# A nanobody against an Acidobacteriota hydrolase

The starting design was a 122-residue nanobody that lay along the N-terminal strand of a hydrolase from Acidobacteriota and covered a neighbouring helix.

Target: MASKDNNSRRTIAVDFDGVIADYDGYKGVGVLGAPRGDVRDALALLRAEGWKIVIHTTRGHEEVGEYLRSNLIPHDEINSNSDYRTQGPKPVADVYWDDRAVCYSGDARSDIDRIRAFRTWSGRE

Starting binder: QVQLVESGGGSVQAGGSLRLSCAASGSDSGFDDMGWYRQAPGKQRELVAAITSSGVAGYADFVKGRFTISRDNAKNTVYLQMNSLKPEDTAVYYCKAILYTGGSGRYYDAYWGQGTQVTVSS

Predicted structure:
Amino acid sequence: MASKDNNSRRTIAVDFDGVIADYDGYKGVGVLGAPRGDVRDALALLRAEGWKIVIHTTRGHEEVGEYLRSNLIPHDEINSNSDYRTQGPKPVADVYWDDRAVCYSGDARSDIDRIRAFRTWSGRE
Amino acid sequence: QVQLVESGGGSVQAGGSLRLSCAASGSDSGFDDMGWYRQAPGKQRELVAAITSSGVAGYADFVKGRFTISRDNAKNTVYLQMNSLKPEDTAVYYCKAILYTGGSGRYYDAYWGQGTQVTVSS
Repeated sequence: MASKDNNSRRTIAVDFDGVIADYDGYKGVGVLGAPRGDVRDALALLRAEGWKIVIHTTRGHEEVGEYLRSNLIPHDEINSNSDYRTQGPKPVADVYWDDRAVCYSGDARSDIDRIRAFRTWSGRE
Repeated sequence: QVQLVESGGGSVQAGGSLRLSCAASGSDSGFDDMGWYRQAPGKQRELVAAITSSGVAGYADFVKGRFTISRDNAKNTVYLQMNSLKPEDTAVYYCKAILYTGGSGRYYDAYWGQGTQVTVSS
């Protein structure tokens, strides 16, 4: 007889472009980058550790859903966390995994410098 | 009742191979995620490899291509092919199976096998 643990899940919200899929700037409507295998494999490990995976994206649900299914990307929900009732569109998560983010350090003055210095694919000048 | 039965452990010389199996039973719907953990004497249990029901595998950094996890959903069985074994791989290996619960999958039940000893001598 196997031993059993009952657990609640922690949640990670994972950005699509630039985390799950390669992204080096705007390439046209409906152009989706190749899946990142290291991220896909890391998501399998996170699920085994008790994480719920929510995909956080500005892209359409059908397009992203098909991409996730066809590339076997582990996920639980897209742009929502049904464990919580909220009025806004941002899904509740314990961690947000995003290639375009600055963590609040507790000091907004120092964070402004990091924000100003942040470079995205669109800021190459 | 959920049962997880590990097999395939044993003793092998460094550089050798072993194949672990874990047959899971007791869930009419099968199991969601499955995986292998290990615990060496005096150490905490650590994740070795995990695999989703759709076959996506992830590995701990120390595995680095030496082990391969796979599963047969029809048999509710997960495997760990261990190649190029090192003395540092000596541990008790535990099978884990996960069922997501709570309607939306907010909760999960984690089931553990009793473990199988792997001993790698130099």

Residues are numbered sequentially along each chain, not by an antibody scheme. The binder's third complementarity-determining region (CDR3) and the adjoining framework paired with the strand: Arg106, Tyr108, Ala110 and Trp112 made backbone hydrogen bonds to target Arg9, Asn7, Asp5 and Ser3. On the helix, binder Asp33 formed a salt bridge with target Arg47, while binder Tyr37, Lys96 and Ile98 converged on target Ala48.

All structures and effects on binding here are computed estimates, presumably reasonable but never measured. Each mutant was compared with its parent, the best design up to that point.

## Tyr107→Ser

My guess from the prediction was that this CDR3 replacement weakened binding. Tyrosine had rested against target Asn7 and Ser8, whereas serine only grazed the strand. New contacts appeared elsewhere, but binder Tyr37 lost its hydrogen bond to target Ala48. Tyrosine stayed.

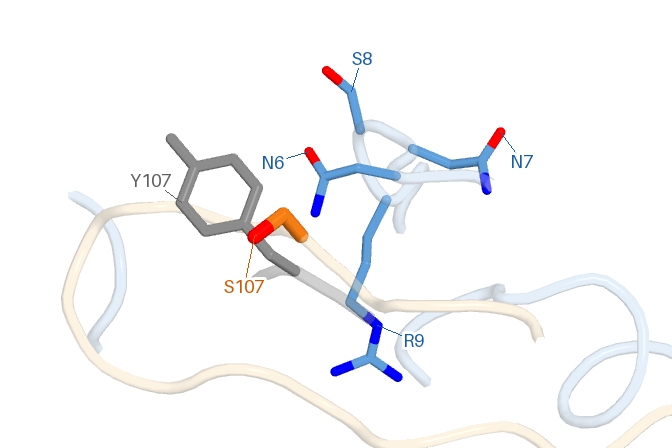
Tyr107→Ser, with the old side chain in gray, the new in orange and target Asn6 to Arg9 in blue. These views use one predicted model apiece and draw its polar contacts as dashes; only those that persist from model to model count as bonds in the text.

## Gly58→Arg

The binder with Gly58→Arg was expected to bind far less avidly than the parent. This CDR2 glycine had skimmed Asp41, Ala44 and Leu45 of the target helix. The mutant could not be placed reliably, perhaps because a side chain had no room there.

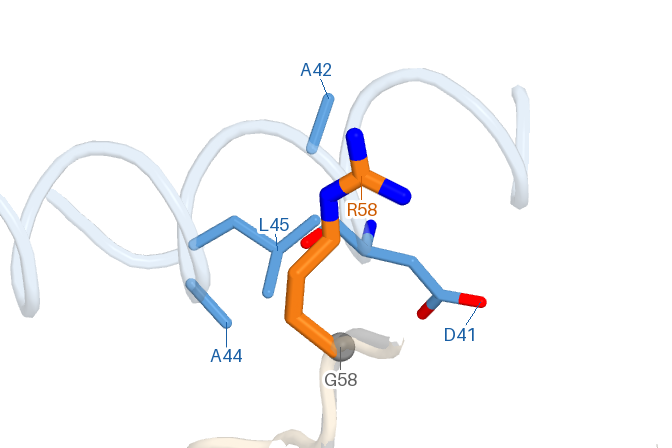
Gly58→Arg laid onto the parent's pose, beside target Asp41, Ala44 and Leu45.

## Tyr59→Ile

Set against the parent, the Tyr59→Ile mutant was superior in predicted binding. Both side chains at this CDR2 position made only marginal contact with target Leu45, so the contacts did not explain the gain. The mutant became the parent.

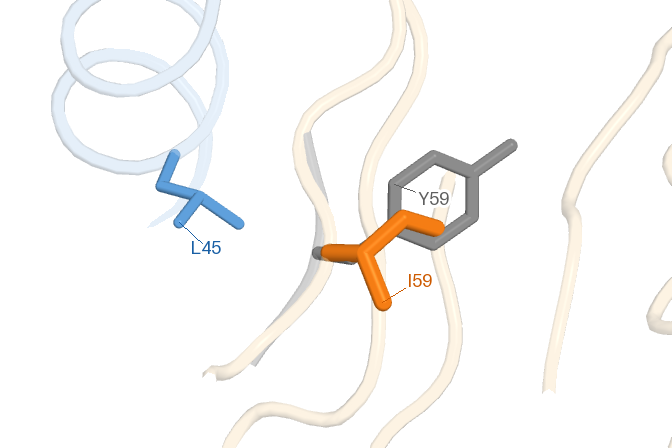
Tyr59→Ile near target Leu45.

## Tyr107→Phe

My reading of the prediction was that Tyr107→Phe left binding about unchanged. The ring still lay against target Asn7 and Ser8, suggesting that the hydroxyl contributed little. The replacement was not kept.

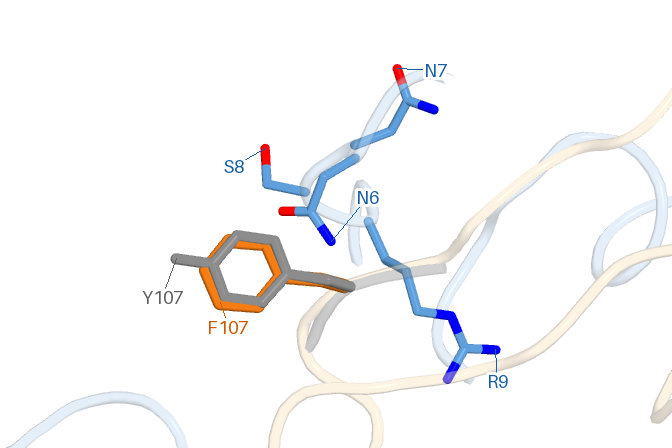
Tyr107→Phe beside target Asn6 to Arg9.

## Asp33→Ser

With Asp33→Ser in CDR1, the binder was predicted to hold the target much less avidly than the parent did. Aspartate had met target Arg47 in a salt bridge, which neutral serine cannot form. That loss probably explained why no dependable pose emerged.

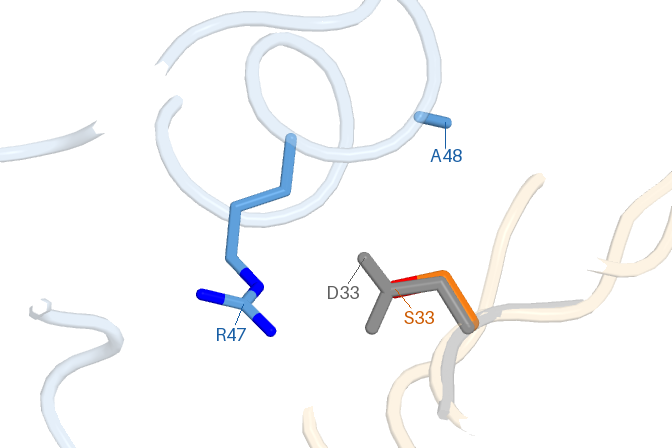
Asp33→Ser laid onto the parent's pose, near target Arg47 and Ala48.

## Tyr107→Asp

Compared with the parent, the Tyr107→Asp mutant was indistinguishable in computed binding. The ring's contact with target Asn7 and Ser8 gave way to a hydrogen bond with that serine. This may have supplied compensation that the Tyr107→Ser mutant lacked. The parent was retained.

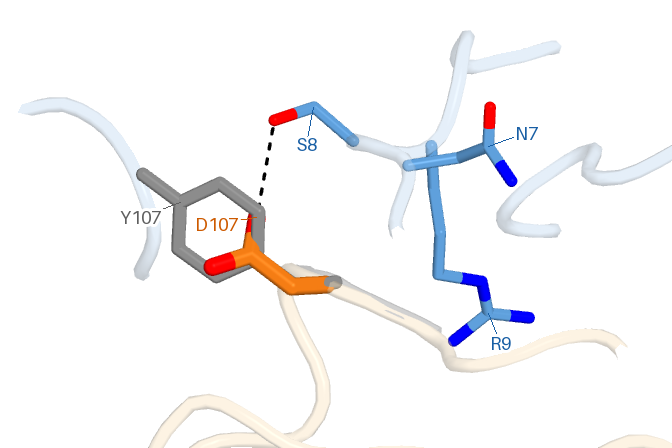
Tyr107→Asp beside target Asn7, Ser8 and Arg9.

## Ser54→Gln

I took the prediction to mean that Ser54→Gln strengthened binding. The CDR2 serine had scarcely reached target Leu72, whereas glutamine settled against it. The longer side chain plausibly covered more of the leucine's nonpolar surface. This replacement was carried forward with Ile59.

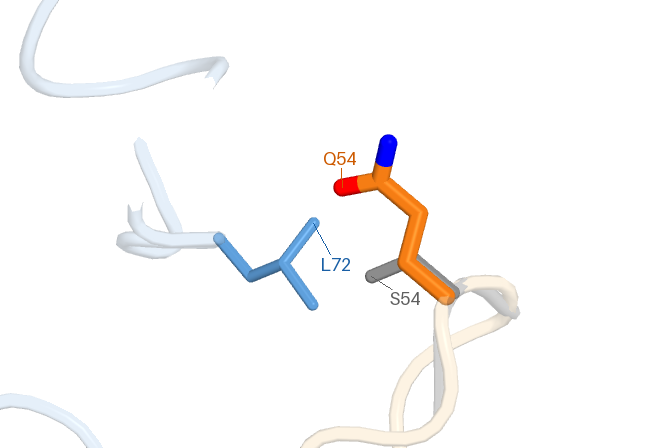
Ser54→Gln next to target Leu72.

## Tyr107→Phe in the Gln54 parent

The binder with Tyr107→Phe was expected to bind about as avidly as its new parent. Once again, either ring covered target Asn7 and Ser8, and tyrosine remained in place.

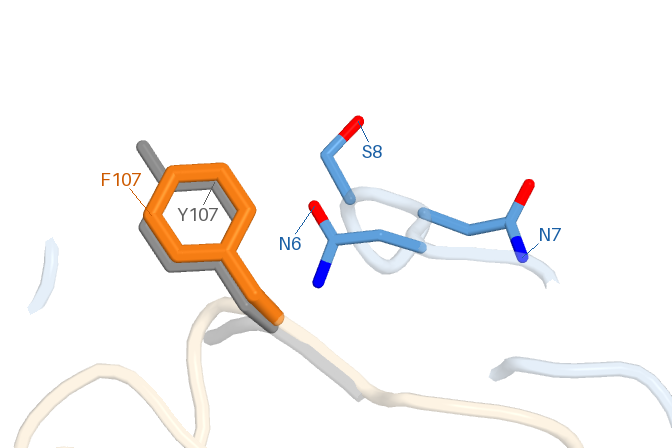
Tyr107→Phe alongside target Asn6, Asn7 and Ser8.

## Tyr100→Trp

Weighed against the parent, the Tyr100→Trp mutant showed superior modelled binding. The CDR3 tyrosine had leaned on target Arg9 and Arg47, with a hydrogen bond to the latter's backbone. Tryptophan gave up that bond but kept both arginines and reached target Gly50.

Elsewhere, binder Ala50 gained contact with target Leu45, and binder Ser104 lost its hydrogen bond to target Asp83. The broad indole ring, a good partner for arginine side chains, may have outweighed the lost bonds. This mutant became the parent.

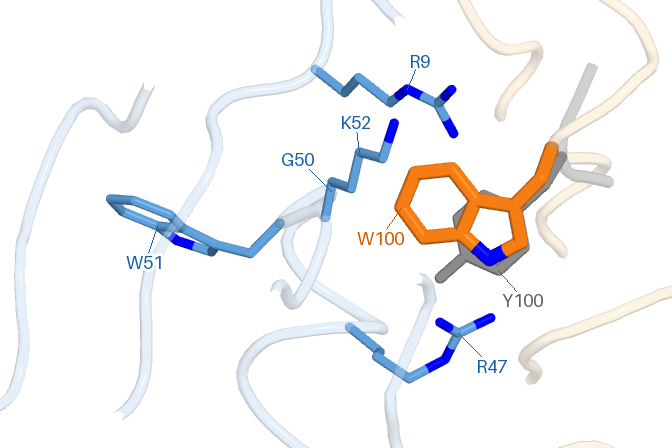
Tyr100→Trp among target Arg9, Arg47 and Gly50.

## Ile98→Phe

My guess, on the computed evidence, was that Ile98→Phe weakened binding. Either CDR3 side chain contacted target Ala48, but with phenylalanine, binder Lys96 lost its hydrogen bond to that residue's backbone. Binder Asp33 and Ala50 also lost close packing with target Arg47 and Leu45, respectively. The ring seemed to disturb its neighbours' fit, and isoleucine stayed.

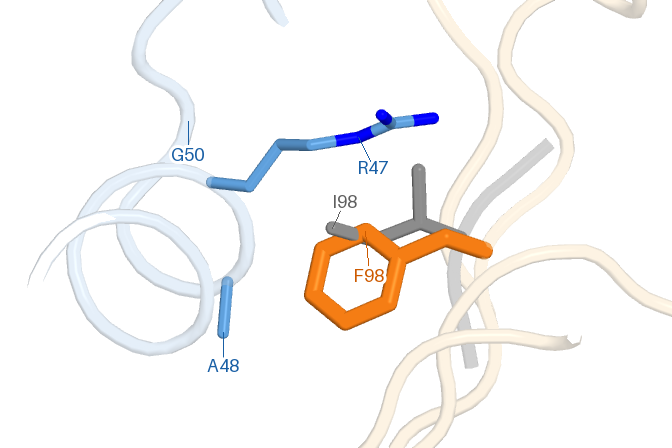
Ile98→Phe near target Arg47, Ala48 and Gly50.

## Gly102→Arg

The binder carrying Gly102→Arg was predicted to match the parent in avidity. Neither residue at this CDR3 position engaged the target steadily, so the added charge apparently found no partner. It was not adopted.

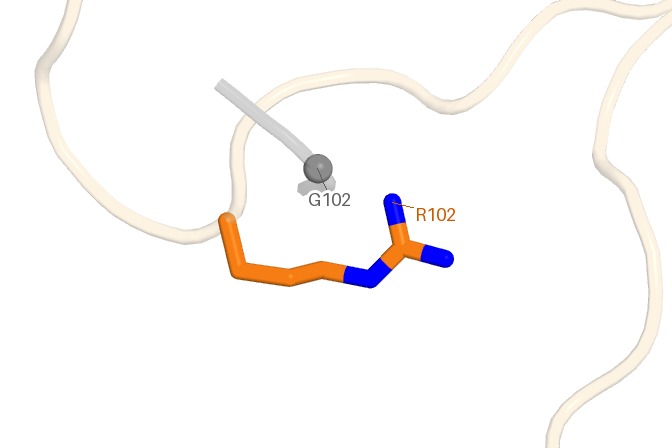
Gly102→Arg, with the parent laid onto the mutant's pose and no target residue near enough to draw.

## Ile59→Leu

Set beside the parent, the Ile59→Leu mutant was indistinguishable in predicted binding. The two isomers, alike in size and hydrophobicity, each only brushed target Leu45. Isoleucine was kept.

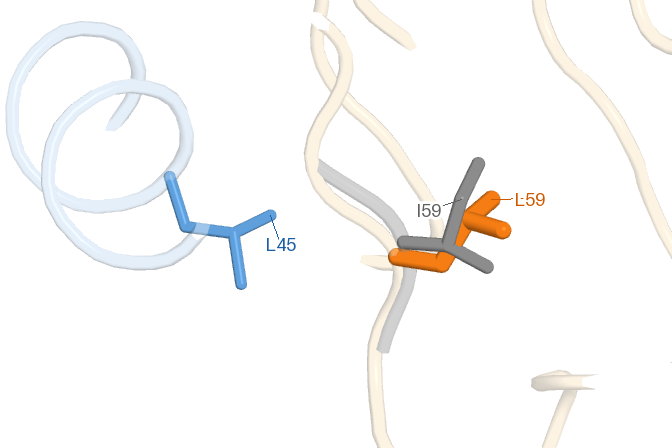
Ile59→Leu near target Leu45.

## Gly58→Leu

My reading of the model was that Gly58→Leu greatly weakened binding. Glycine had allowed a close approach to target Asp41, Ala44 and Leu45, and leucine yielded no trustworthy pose. A nonpolar side chain thus fared like arginine, pointing to bulk more than charge.

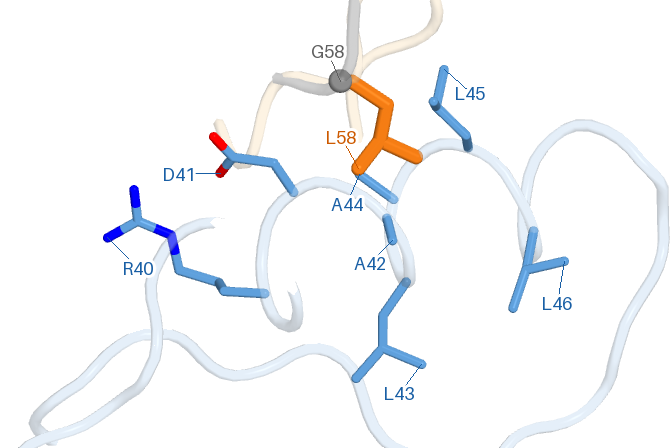
Gly58→Leu laid onto the parent's pose, against target Arg40 to Leu46.

## Gly58→Asn

With Gly58→Asn, the binder was expected to bind far less avidly than the parent. Glycine's light contact with the target helix gave way to an uncertain placement. Even a modest polar side chain appeared to be too much.

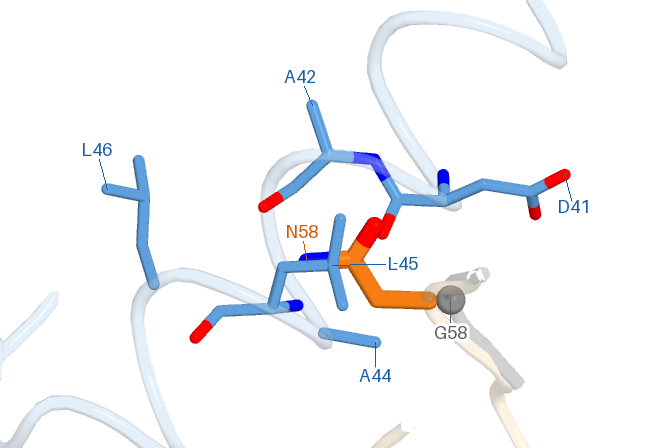
Gly58→Asn laid onto the parent's pose, near target Asp41, Ala44 and Leu45.

## Tyr108→Phe

Against the parent, the Tyr108→Phe mutant proved about equal in computed binding. It preserved the backbone hydrogen bonding to target Asn7 and the contacts with target Asn7, Ser8, Arg9 and Gly50. The hydroxyl seemed dispensable, but the parent stood.

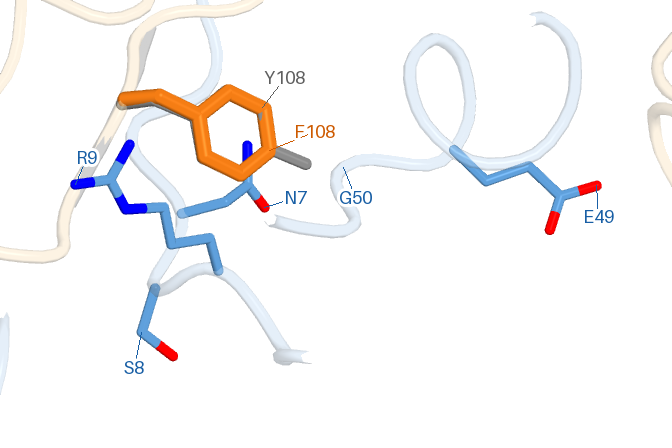
Tyr108→Phe among target Asn7, Ser8, Arg9, Glu49 and Gly50.

## Ile98→Tyr

I judged from the prediction that Ile98→Tyr weakened binding severely. Isoleucine had fitted against target Ala48, whereas the mutant found no convincing position. Together with the phenylalanine result, this suggested a space too tight for an aromatic ring, and tighter still for one bearing a hydroxyl.

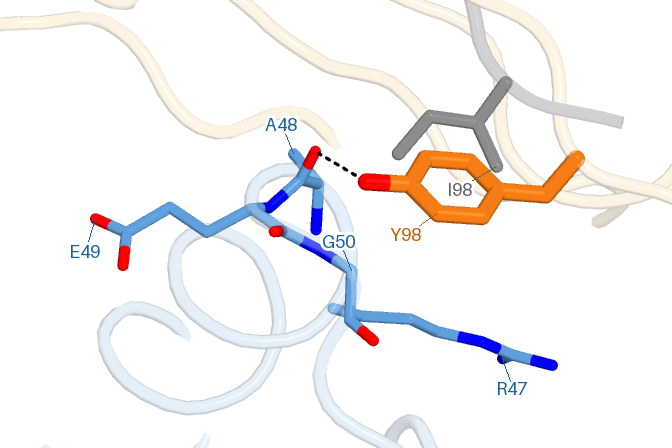
Ile98→Tyr beside target Arg47 to Gly50.

## Asp33→Phe

The binder with Asp33→Phe was predicted to bind much less avidly than the parent. The charged partner of target Arg47 was gone, and the complex could not be modelled with confidence. Since neither serine nor phenylalanine served, the carboxylate was probably what mattered.

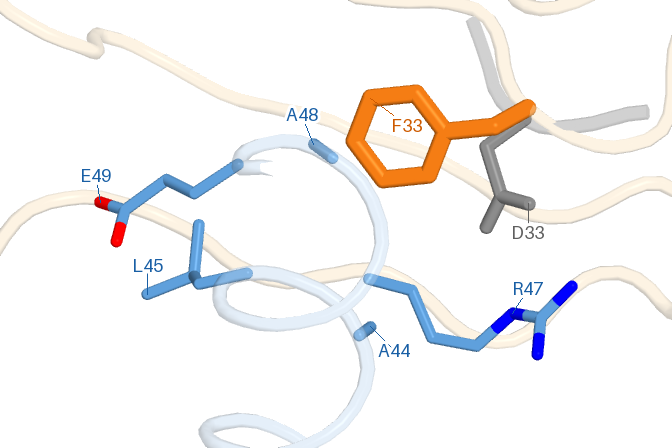
Asp33→Phe laid onto the parent's pose, near target Ala44, Arg47 and Ala48.

## Gly58→Ala

Compared with the parent, the Gly58→Ala mutant was far inferior in modelled binding. Alanine pressed against target Ala44 and Leu45, which glycine had merely skimmed. Meanwhile binder Leu47, Ala50 and Thr52 lost their respective contacts with target Glu49, Leu45 and Ala44. A single methyl group apparently wedged the surfaces apart, and glycine stayed.

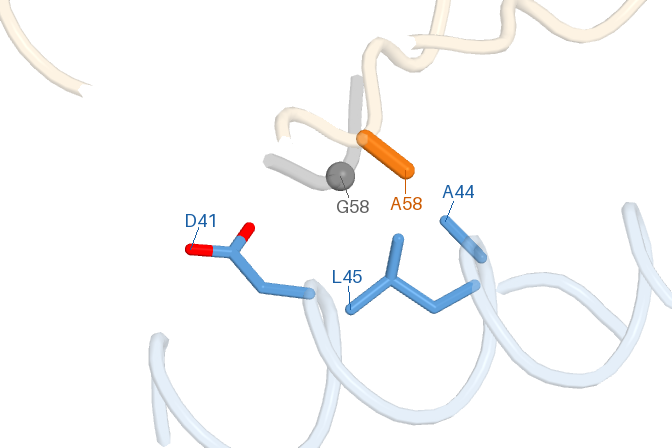
Gly58→Ala against target Asp41, Ala44 and Leu45.

## Ser54→Gln + Tyr59→Ile + Tyr100→Trp

The best design combined these three replacements. It was predicted to bind far better than the starting design, and its interface was modelled with confidence.

Final binder: QVQLVESGGGSVQAGGSLRLSCAASGSDSGFDDMGWYRQAPGKQRELVAAITSQGVAGIADFVKGRFTISRDNAKNTVYLQMNSLKPEDTAVYYCKAILWTGGSGRYYDAYWGQGTQVTVSS

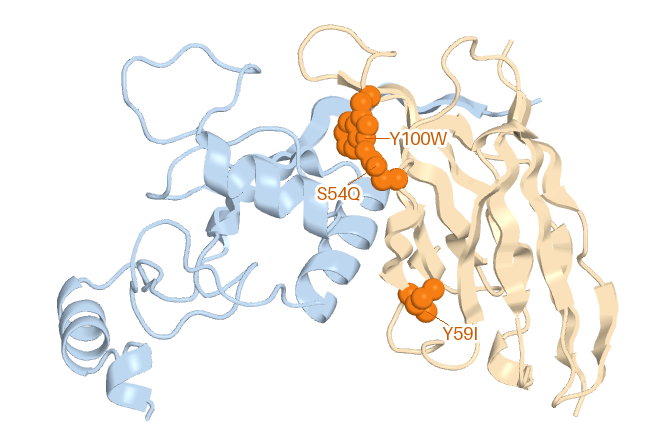
The final complex, with the target in pale blue, the binder in pale orange and binder Gln54, Ile59 and Trp100 as orange spheres.

## What the target asked of a binder

The predictions favored a binder that paired with the target's strand while lying close against its helix. Binder positions 106, 108, 110 and 112 carried the backbone pairing, flanked by a salt bridge from binder Asp109 to target Lys4. At the helix, they favored aspartate at binder position 33 for target Arg47, glycine at 58 for clearance, and isoleucine over an aromatic ring at 98, where binder Tyr37 and Lys96 bonded to the backbone of nearby target Ala48.

Predicted gains came from a larger aromatic ring at binder position 100, an aliphatic side chain at 59 and glutamine at 54. The benefit at 59 remained unexplained, and the explanation at 54 was tentative, because its contact with target Leu72 was not among those evident in the final complex.

The binder tolerated arginine at 102, phenylalanine at 108, and phenylalanine or aspartate at 107, though serine there fared worse. Above all, the predictions favored keeping the charge at 33 and avoiding added bulk at 58 and 98, where a larger side chain could touch the target yet cost its neighbours their contacts.